Mutating a nanobody against a TY-Chap N-terminal domain

The target is a TY-Chap N-terminal domain-containing protein from Actinomycetes.

Target sequence: MSEWAEFGRDLTEALRDVADRVFLIVFLPANPKVYVQFAGGQHEVEAQAAGPEVVPWADVSGMTEAGWVPPSGFDPPNWTFTLPVPALTAEYAALAQRCVVALRDVYQVSDPRGLVYKAWREGEWPAAAESWSDERIATRDVGENPLEMRWLKIPPAQG

Starting nanobody, numbered sequentially along the chain: QVQLQESGGGLVQAGGSLRLSCAGSGRNIDEYSNAWFRQAPGKEREFVSSIRGYTGKTVYRDSVKGRFTIARDNAANAVYLQMNSLKPEDTAVYYCAADDYSDLALYWGQGTQVTVSS

Co-folded model of the target and the binder:
């Protein structure tokens, strides 16, 4: 099995763990402008890949073909894909493959073993319609950092 | 650890504007999320607005949406709450909070009084 096929399978499983308020960044420390990143919400996983302003040297024709939504409105403007959850295993695998295409084919990362990750879960804040008592504030989910992505074989970033 | 200092409160007529500031020290503001809470006399503390450190995403309590704007200034290491179209029911002590995801601790400022007269 190729190193990229193994990375893609590991990322497929890791994306299931990108739950509400979880953030995951996979990047190349030798060139940290090269990244894919994920933000978990209650009903979706938002994926981003470094856009043309971040990696202007990359040939982006493969990004649209792989199903990435072209950059707009964000700062920096990145390629995006939103995966509604709950999702099928095949849908997580398709998102992981979009990330493999971005990293391997567009950004020309030759070896996924050079990649590292950062992950964390942020603490709770109230929703727009909620009022929290002082007791609820004191018992809120405080989050977790660093968050171990148990399925990823690439190492967590130092520091 | 994060230390927070609020400023900008005061007395203002209904329909007026104020800008609250929350200056952070110890760590850069991109290392934590910020929120504003407020507490009126005899009431529990209530959420007003938040801004996430990593994504910059904002949330507003429904009653202030469209009137209040939370923003960060990385150069000043500060968070602001621009309050427009103020109403008497906005009268409260306003507290800045920081959720420092590096040490998983919630930090509070001392509060600043906002009084909106009719």
């Amino acid at each position: 099995m190729s190193e990229w096929a193994e990375f893609g399978r590991d990322l497929t499983e890791a994306l299931r763990d990108v739950a509400d308020r979880v953030f995951l960044i996979v990047f190349l420390p030798a060139n940290p402008k090269v990244y894919v990143q994920f933000a978990g919400g209650q009903h979706e996983v938002e994926a981003q890949a470094a856009g043309p302003e971040v990696v202007p040297w990359a040939d982006v024709s493969g990004m649209t073909e792989a199903g990435w939504v072209p950059p707009s409105g964000f700062d920096p403007p990145n390629w995006t894909f939103t995966l509604p959850v709950p999702a099928l295993t095949a849908e997580y695998a398709a998102l992981a493959q979009r990330c493999v295409v971005a990293l391997r084919d567009v950004y020309q990362v030759s070896d996924p073993r050079g990649l590292v990750y950062k992950a964390w879960r942020e603490g709770e804040w109230p929703a727009a319609a909620e009022s929290w008592s002082d007791e609820r504030i004191a018992t809120r989910d405080v989050g977790e950092n660093p968050l171990e992505m148990r399925w990823l074989k690439i190492p967590p970033a130092q520091g | 650890q994060v230390q927070l200092q609020e400023s900008g409160g005061g007395l203002v007529q209904a329909g007026g504007s104020l800008r609250l500031s929350c200056a952070g020290s110890g760590r850069n503001i991109d290392e934590y999320s910020n929120a504003w809470f407020r507490q009126a006399p005899g009431k529990e503390r209530e959420f007003v607005s938040s801004i996430r450190g990593y994504t910059g995403k904002t949330v507003y309590r429904d009653s202030v949406k469209g009137r209040f704007t939370i923003a960060r200034d990385n150069a000043a290491n500060a968070v602001y709450l621009q309050m427009n179209s103020l109403k008497p029911e906005d009268t409260a002590v306003y507290y800045c909070a920081a959720d420092d995801y590096s040490d998983l601790a919630l930090y509070w400022g001392q509060g600043t009084q906002v009084t909106v007269s009719s």

Nothing here is measured in a lab: every structure and every effect is a computational prediction.

The design Y54D/Y101G/L106M is expected to be a much weaker binder than the starting nanobody, which remains the baseline. Originally, Tyr54 in CDR2 lies against target Ile25, Gln37 and Trp120, while in CDR3 Tyr101 meets target Trp120 and Leu106 meets target Trp125 and Arg140. The mutant cannot be placed reliably. Losing two rings beside Trp120 may matter, but the three effects cannot be separated.

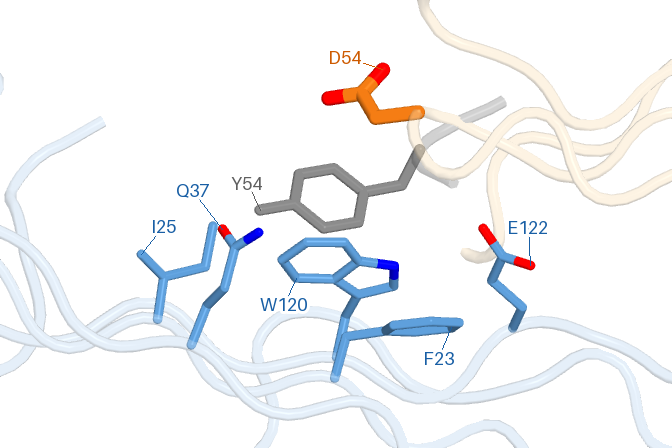
Y54D laid onto the earlier design's pose near target Ile25, Gln37 and Trp120, with the old side chain gray, the new one orange and target residues blue. In every panel, a dashed line is a polar contact in that particular model; the text follows the consensus of the predictions, so the two can differ.

T55I, in CDR2, is computed to be neutral. Threonine touches target Phe23, and isoleucine also reaches Ala39. The extra nonpolar contact brings no evident gain, and the baseline stays.

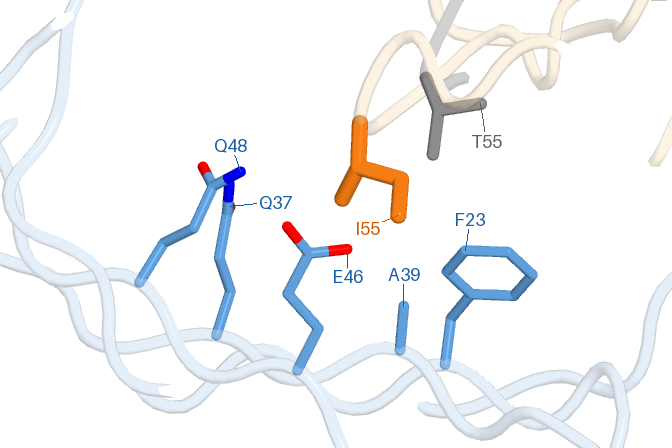
T55I with target Phe23, Gln37 and Ala39.

T55I/D99N/S102E outperforms the baseline in silico and replaces it. Ile55 now spreads from target Phe23 across Gln37, Phe38, Ala39 and Gln48, with a backbone hydrogen bond to Gln48. In CDR3, Asn99 gives up the aspartate's salt bridge to target Arg140, keeps its contacts with Gly123 and Trp125, and adds Glu122. Removing a negative charge beside that glutamate may help. Binder position 102 only grazes target Asn145 either way. Since T55I alone is neutral, the gain seems to need at least one of the other two mutations.

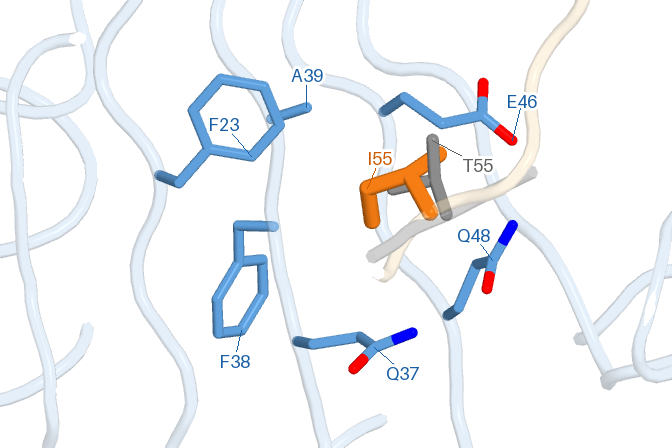
T55I with target Phe23, Gln37, Phe38, Ala39 and Gln48, the old binder laid onto the new pose.

I55L is expected to hurt, so isoleucine stays. Leucine still reaches target Gln37, Ala39 and Gln48, but loses Phe23, Phe38 and the backbone hydrogen bond. The two side chains are the same size, which suggests that branching near the backbone suits this strand surface.

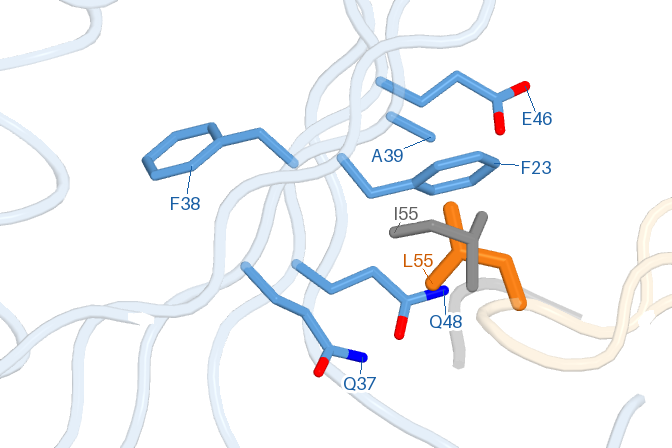
I55L with target Phe23, Gln37, Phe38, Ala39 and Gln48.

Y101S is expected to give a stronger binder and joins the baseline. Like tyrosine, serine touches target Trp120 and bonds through its backbone to Asn145, but it also hydrogen-bonds to Trp120. A hydroxyl on a short side chain apparently serves better here than a ring. Elsewhere, binder Arg72 and Asn74 pick up target Asp75.

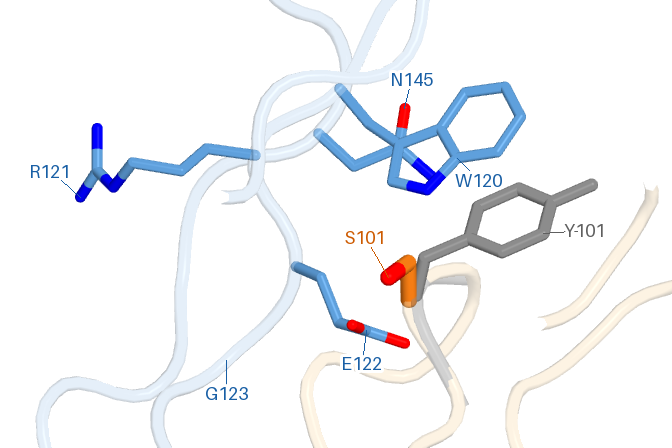
Y101S with target Trp120 and Asn145.

With I55N, the design underperforms the baseline in silico. Ile55 covers target Gln37, Ala39, Glu46 and Gln48, whereas asparagine leaves these and makes only a backbone hydrogen bond to Asp75. Binder Arg52 also loses its bonds to target Gly40 and Glu122. The nonpolar side chain probably helps seat CDR2, and it is retained.

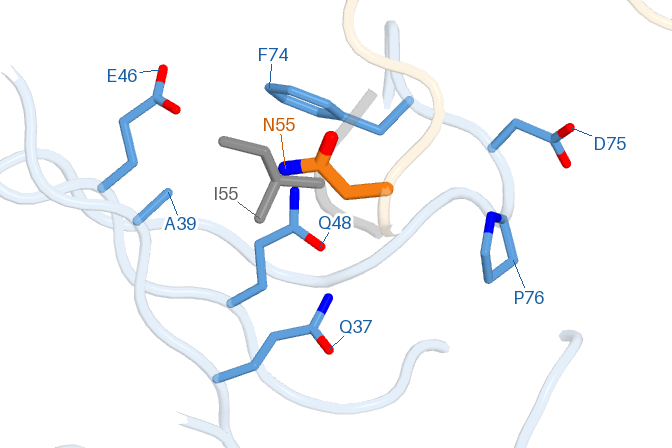
I55N with target Gln37, Ala39, Glu46, Gln48 and Asp75.

L104Y, in CDR3, is computed to be highly unfavorable and is dropped. Tyrosine keeps leucine's contacts with target Val142, Gly143 and Glu144, and even adds hydrogen bonds to Arg140 and Asn145. Binder Ser101 loses its hydrogen bond to target Trp120, so the ring may displace the loop, but the contacts do not explain so large a decline.

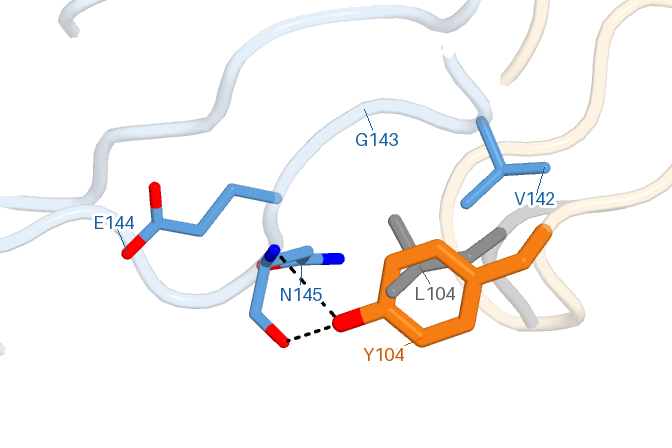
L104Y with target Val142, Gly143, Glu144 and Asn145.

G53K is expected to hurt badly, leaving the baseline in place. This CDR2 glycine only brushes target Phe23, while lysine extends to Trp120. The binder's contacts with target Asp75 disappear. The loop may depend on glycine's small size or its unusual backbone freedom.

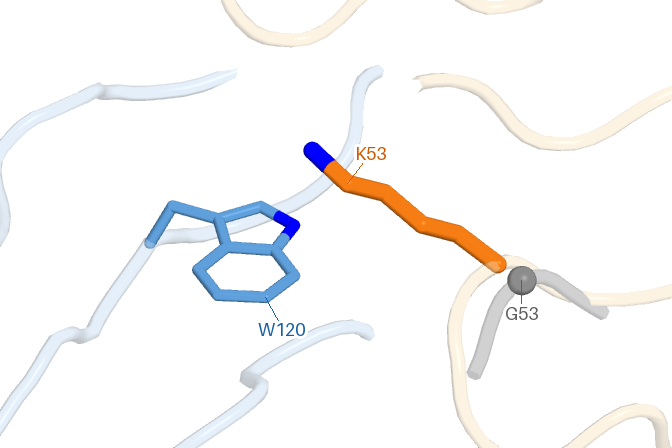
G53K with target Trp120.

A35Y is expected to make a far weaker binder and is set aside. Ala35 in CDR1 sits directly against target Trp125, and with tyrosine there no dependable pose emerges. The small methyl group likely leaves room for the tryptophan that a second ring would take away.

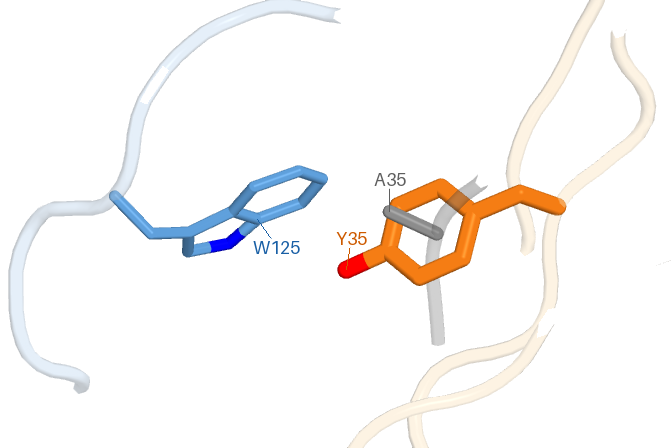
A35Y with target Trp125.

R52P underperforms in silico and is not kept. Arg52 in CDR2 rests on target Phe23, hydrogen-bonds to the Gly40 backbone and forms a salt bridge with Glu122. Proline holds no lasting contact, and binder Ile55 loses its hydrogen bond to target Gln48. Both the missing charge and a constrained backbone could contribute.

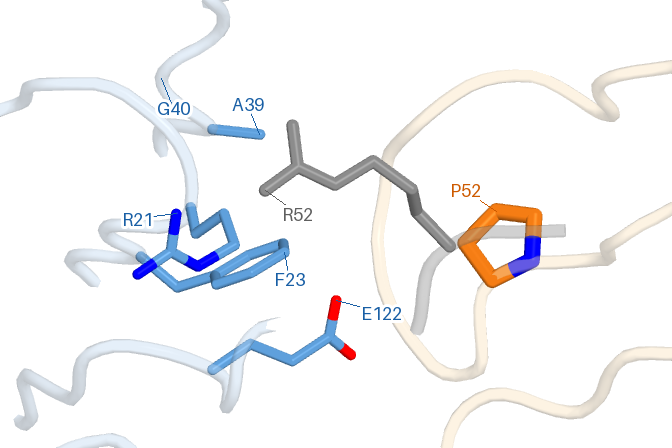
R52P with target Phe23, Gly40 and Glu122.

S33P, in CDR1, is computed to be unfavorable, so serine remains. Ser33 hydrogen-bonds to target Glu122 and touches Trp125. Proline touches both but has no hydrogen bond to donate, a plausible cost beside a carboxylate.

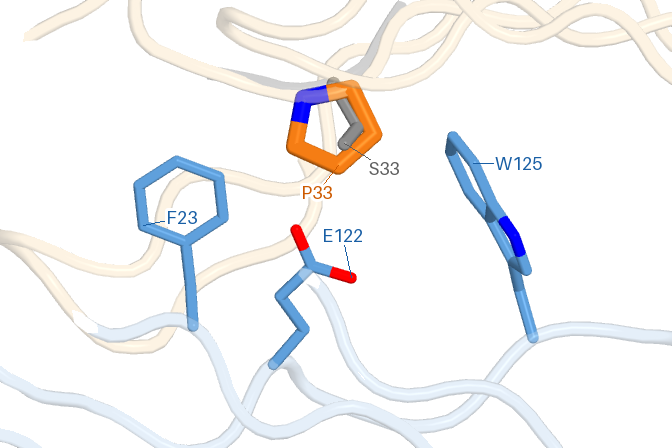
S33P with target Glu122 and Trp125.

G53L/N99V/L106D falls far short of the baseline in silico, and none of its mutations carries forward. No convincing complex is predicted. Leucine adds bulk where Gly53 skims target Phe23, valine removes the Asn99 amide that bonds to target Gly123 and Arg140, and aspartate puts a charge where Leu106 meets target Trp125. Any of these could be responsible.

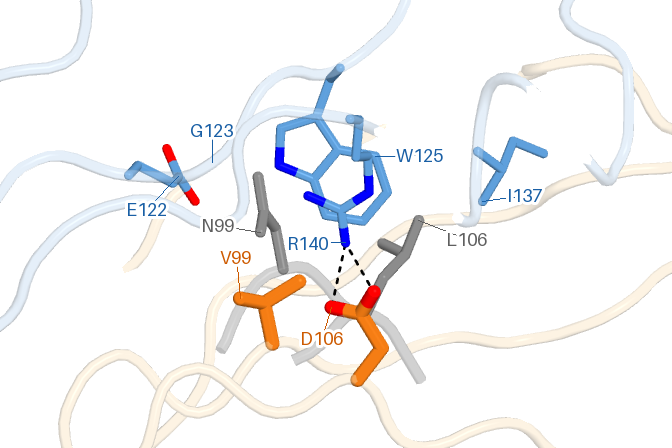
N99V and L106D with target Glu122, Gly123, Trp125 and Arg140.

G53V/A105V/L106R is expected to be a much weaker binder and is discarded. Its placement is too uncertain to give contacts. Ala105 in CDR3 has only a marginal contact with target Arg140, while arginine in place of Leu106 could repel that residue. Gly53 is also replaced, which is costly with lysine alone, so the cause is unresolved.

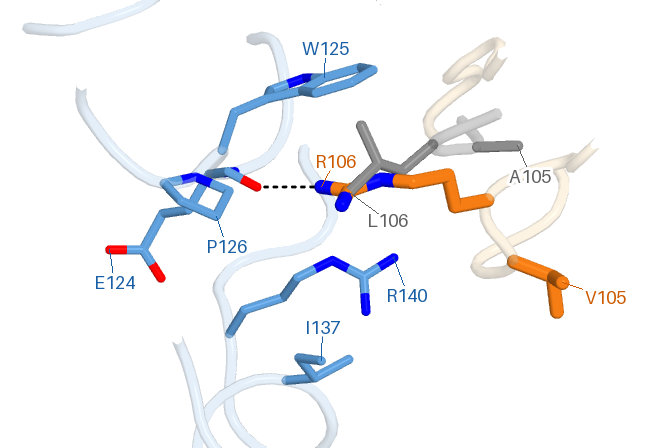
L106R and A105V with target Trp125, Ile137 and Arg140.

For I55L/N99D/L104F, the computed effect is strongly unfavorable, and the baseline holds. Leu55 keeps only target Gln37 and Ala39. Asp99 regains the salt bridge to target Arg140 but loses Glu122 and Gly123. Phe104 covers the same target loop as leucine, plus Asn145. The result fits the earlier losses with I55L and with a ring at position 104, without showing each mutation's share.

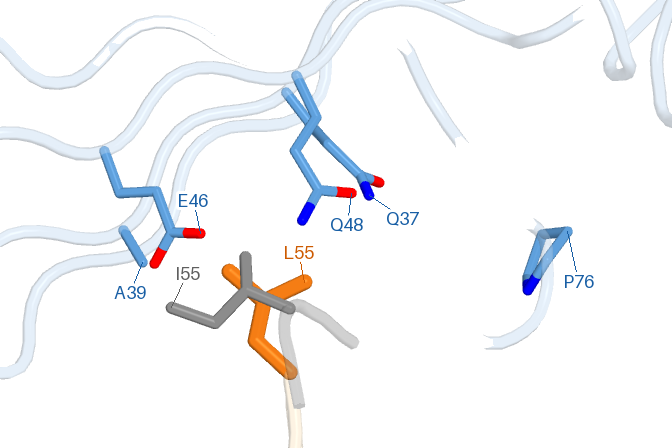
I55L with target Gln37, Ala39, Glu46 and Gln48.

G56N, in CDR2, is expected to hurt and is left out. Glycine lies at the edge of target Asp75 and Pro76, whereas asparagine leans on Phe74. Binder Arg72 loses its salt bridge to target Asp75, suggesting that the added side chain shifts this edge of the interface.

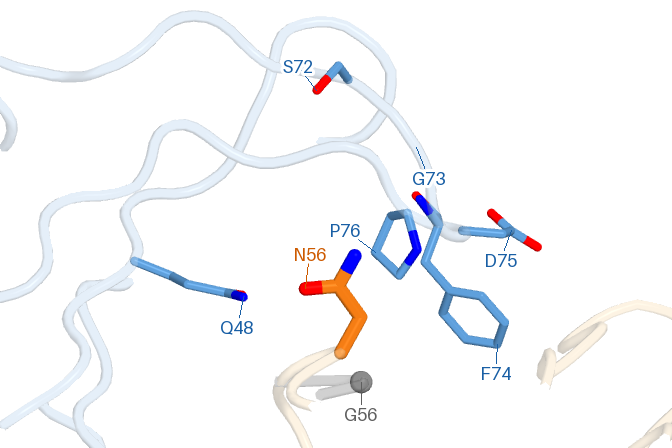
G56N with target Phe74, Asp75 and Pro76.

A98V performs on a par with the baseline in silico and is not adopted. Either side chain at this CDR3 position scarcely reaches target Trp125. The salt bridges from binder Arg52 and Arg72 to target Glu122 and Asp75 vanish without evident cost, a caution against using their loss alone to explain other results.

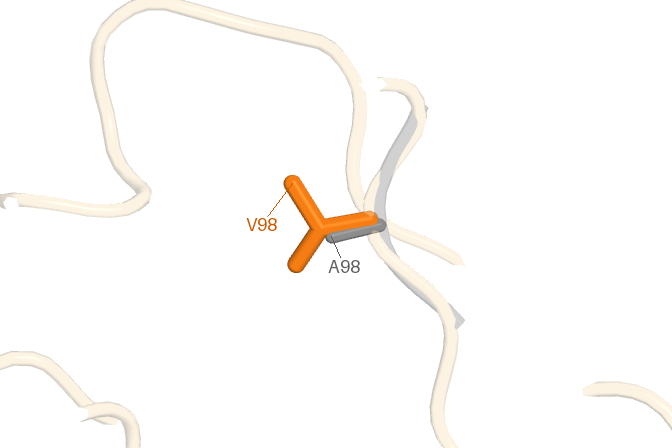
A98V, with no target residue close enough to be drawn.

K57S is expected to help and becomes part of the baseline. In CDR2, lysine's salt bridge to target Glu44 gives way to a serine hydrogen bond with target Glu46. Binder Arg52 leaves target Glu122, now pairing with both of the target's Glu44 and Glu46 and touching Ala39. The shorter side chain may let the arginine make better use of this acidic patch.

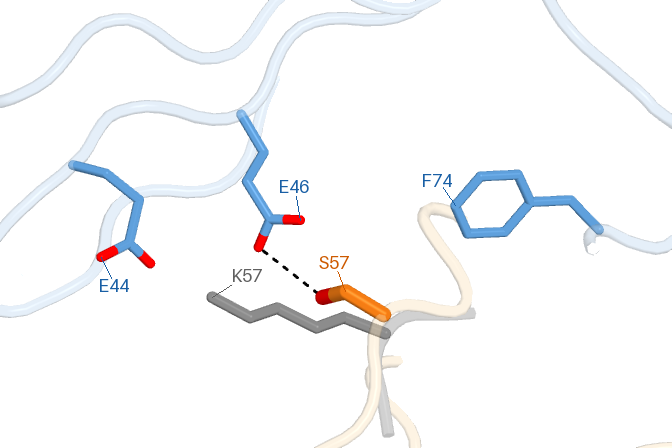
K57S with target Glu44 and Glu46.

N34L/R52N/A98D underperforms by a wide margin in silico and is not retained. Asn52 keeps target Phe23 but loses Ala39, the Gly40 hydrogen bond and both salt bridges. Position 34 in CDR1 stays peripheral to target Trp125, and Asp98 loses alanine's faint contact with it. Removing the arginine is a likely contributor, though it is not isolated here.

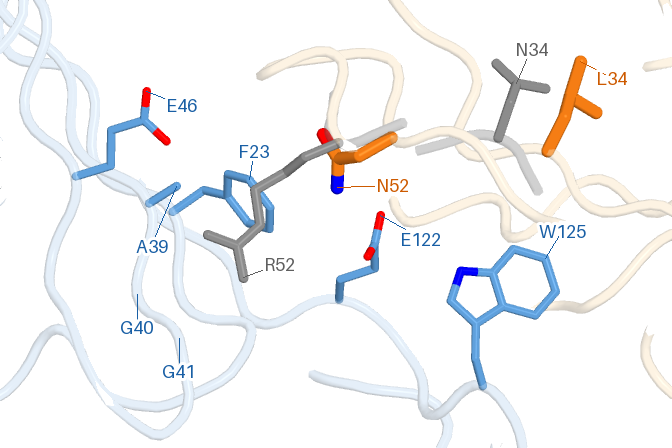
R52N and N34L with target Phe23, Ala39, Gly40, Glu46 and Trp125.

The best design overall carries T55I/K57S/D99N/Y101S/S102E. It is expected to be a much stronger binder than the starting nanobody, and its interface is predicted with confidence.

Final sequence: QVQLQESGGGLVQAGGSLRLSCAGSGRNIDEYSNAWFRQAPGKEREFVSSIRGYIGSTVYRDSVKGRFTIARDNAANAVYLQMNSLKPEDTAVYYCAANDSEDLALYWGQGTQVTVSS

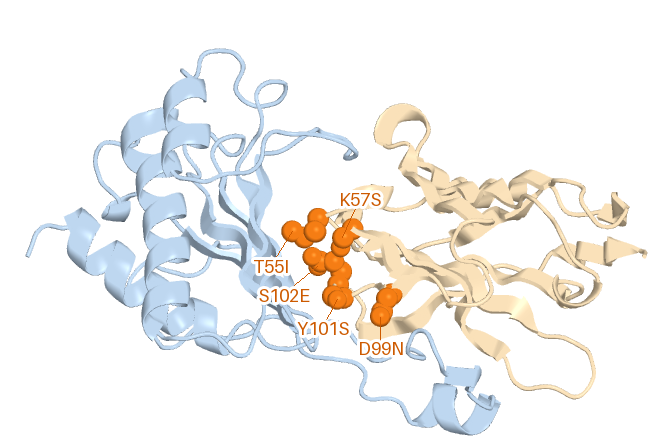
The whole final complex, with the target pale blue, the binder pale orange and side chains that differ from the start as orange spheres.

Against the target's strands, the predictions favor a CDR2 with Arg52 facing the acidic Glu44 and Glu46, a small polar Ser57 beside it, and a branched, nonpolar Ile55 spanning target Gln37 to Ala39 and Gln48. Binder Tyr54 covers target Ile25 and Trp120, although it is never mutated alone. Glycine is preferred at binder positions 53 and 56.

Around target Trp125, they favor a small Ala35, a Ser33 that can donate a hydrogen bond to target Glu122, and, with less direct evidence, a neutral Asn99 and a nonpolar Leu106. Binder Ser101 suits target Trp120, and Leu104 suits the target loop from Val142 to Glu144. Binder framework residues 37 and 44 to 47 extend the interface along the target from Trp125 to Ser133.

The predictions argue against large rings at binder positions 35 and 104, proline at 33 or 52, leucine or asparagine at 55, and added bulk at 53 or 56. Extra contacts alone do not make a design better here, and the two single mutations computed to be favorable both replace a large side chain with a hydrogen-bonding serine.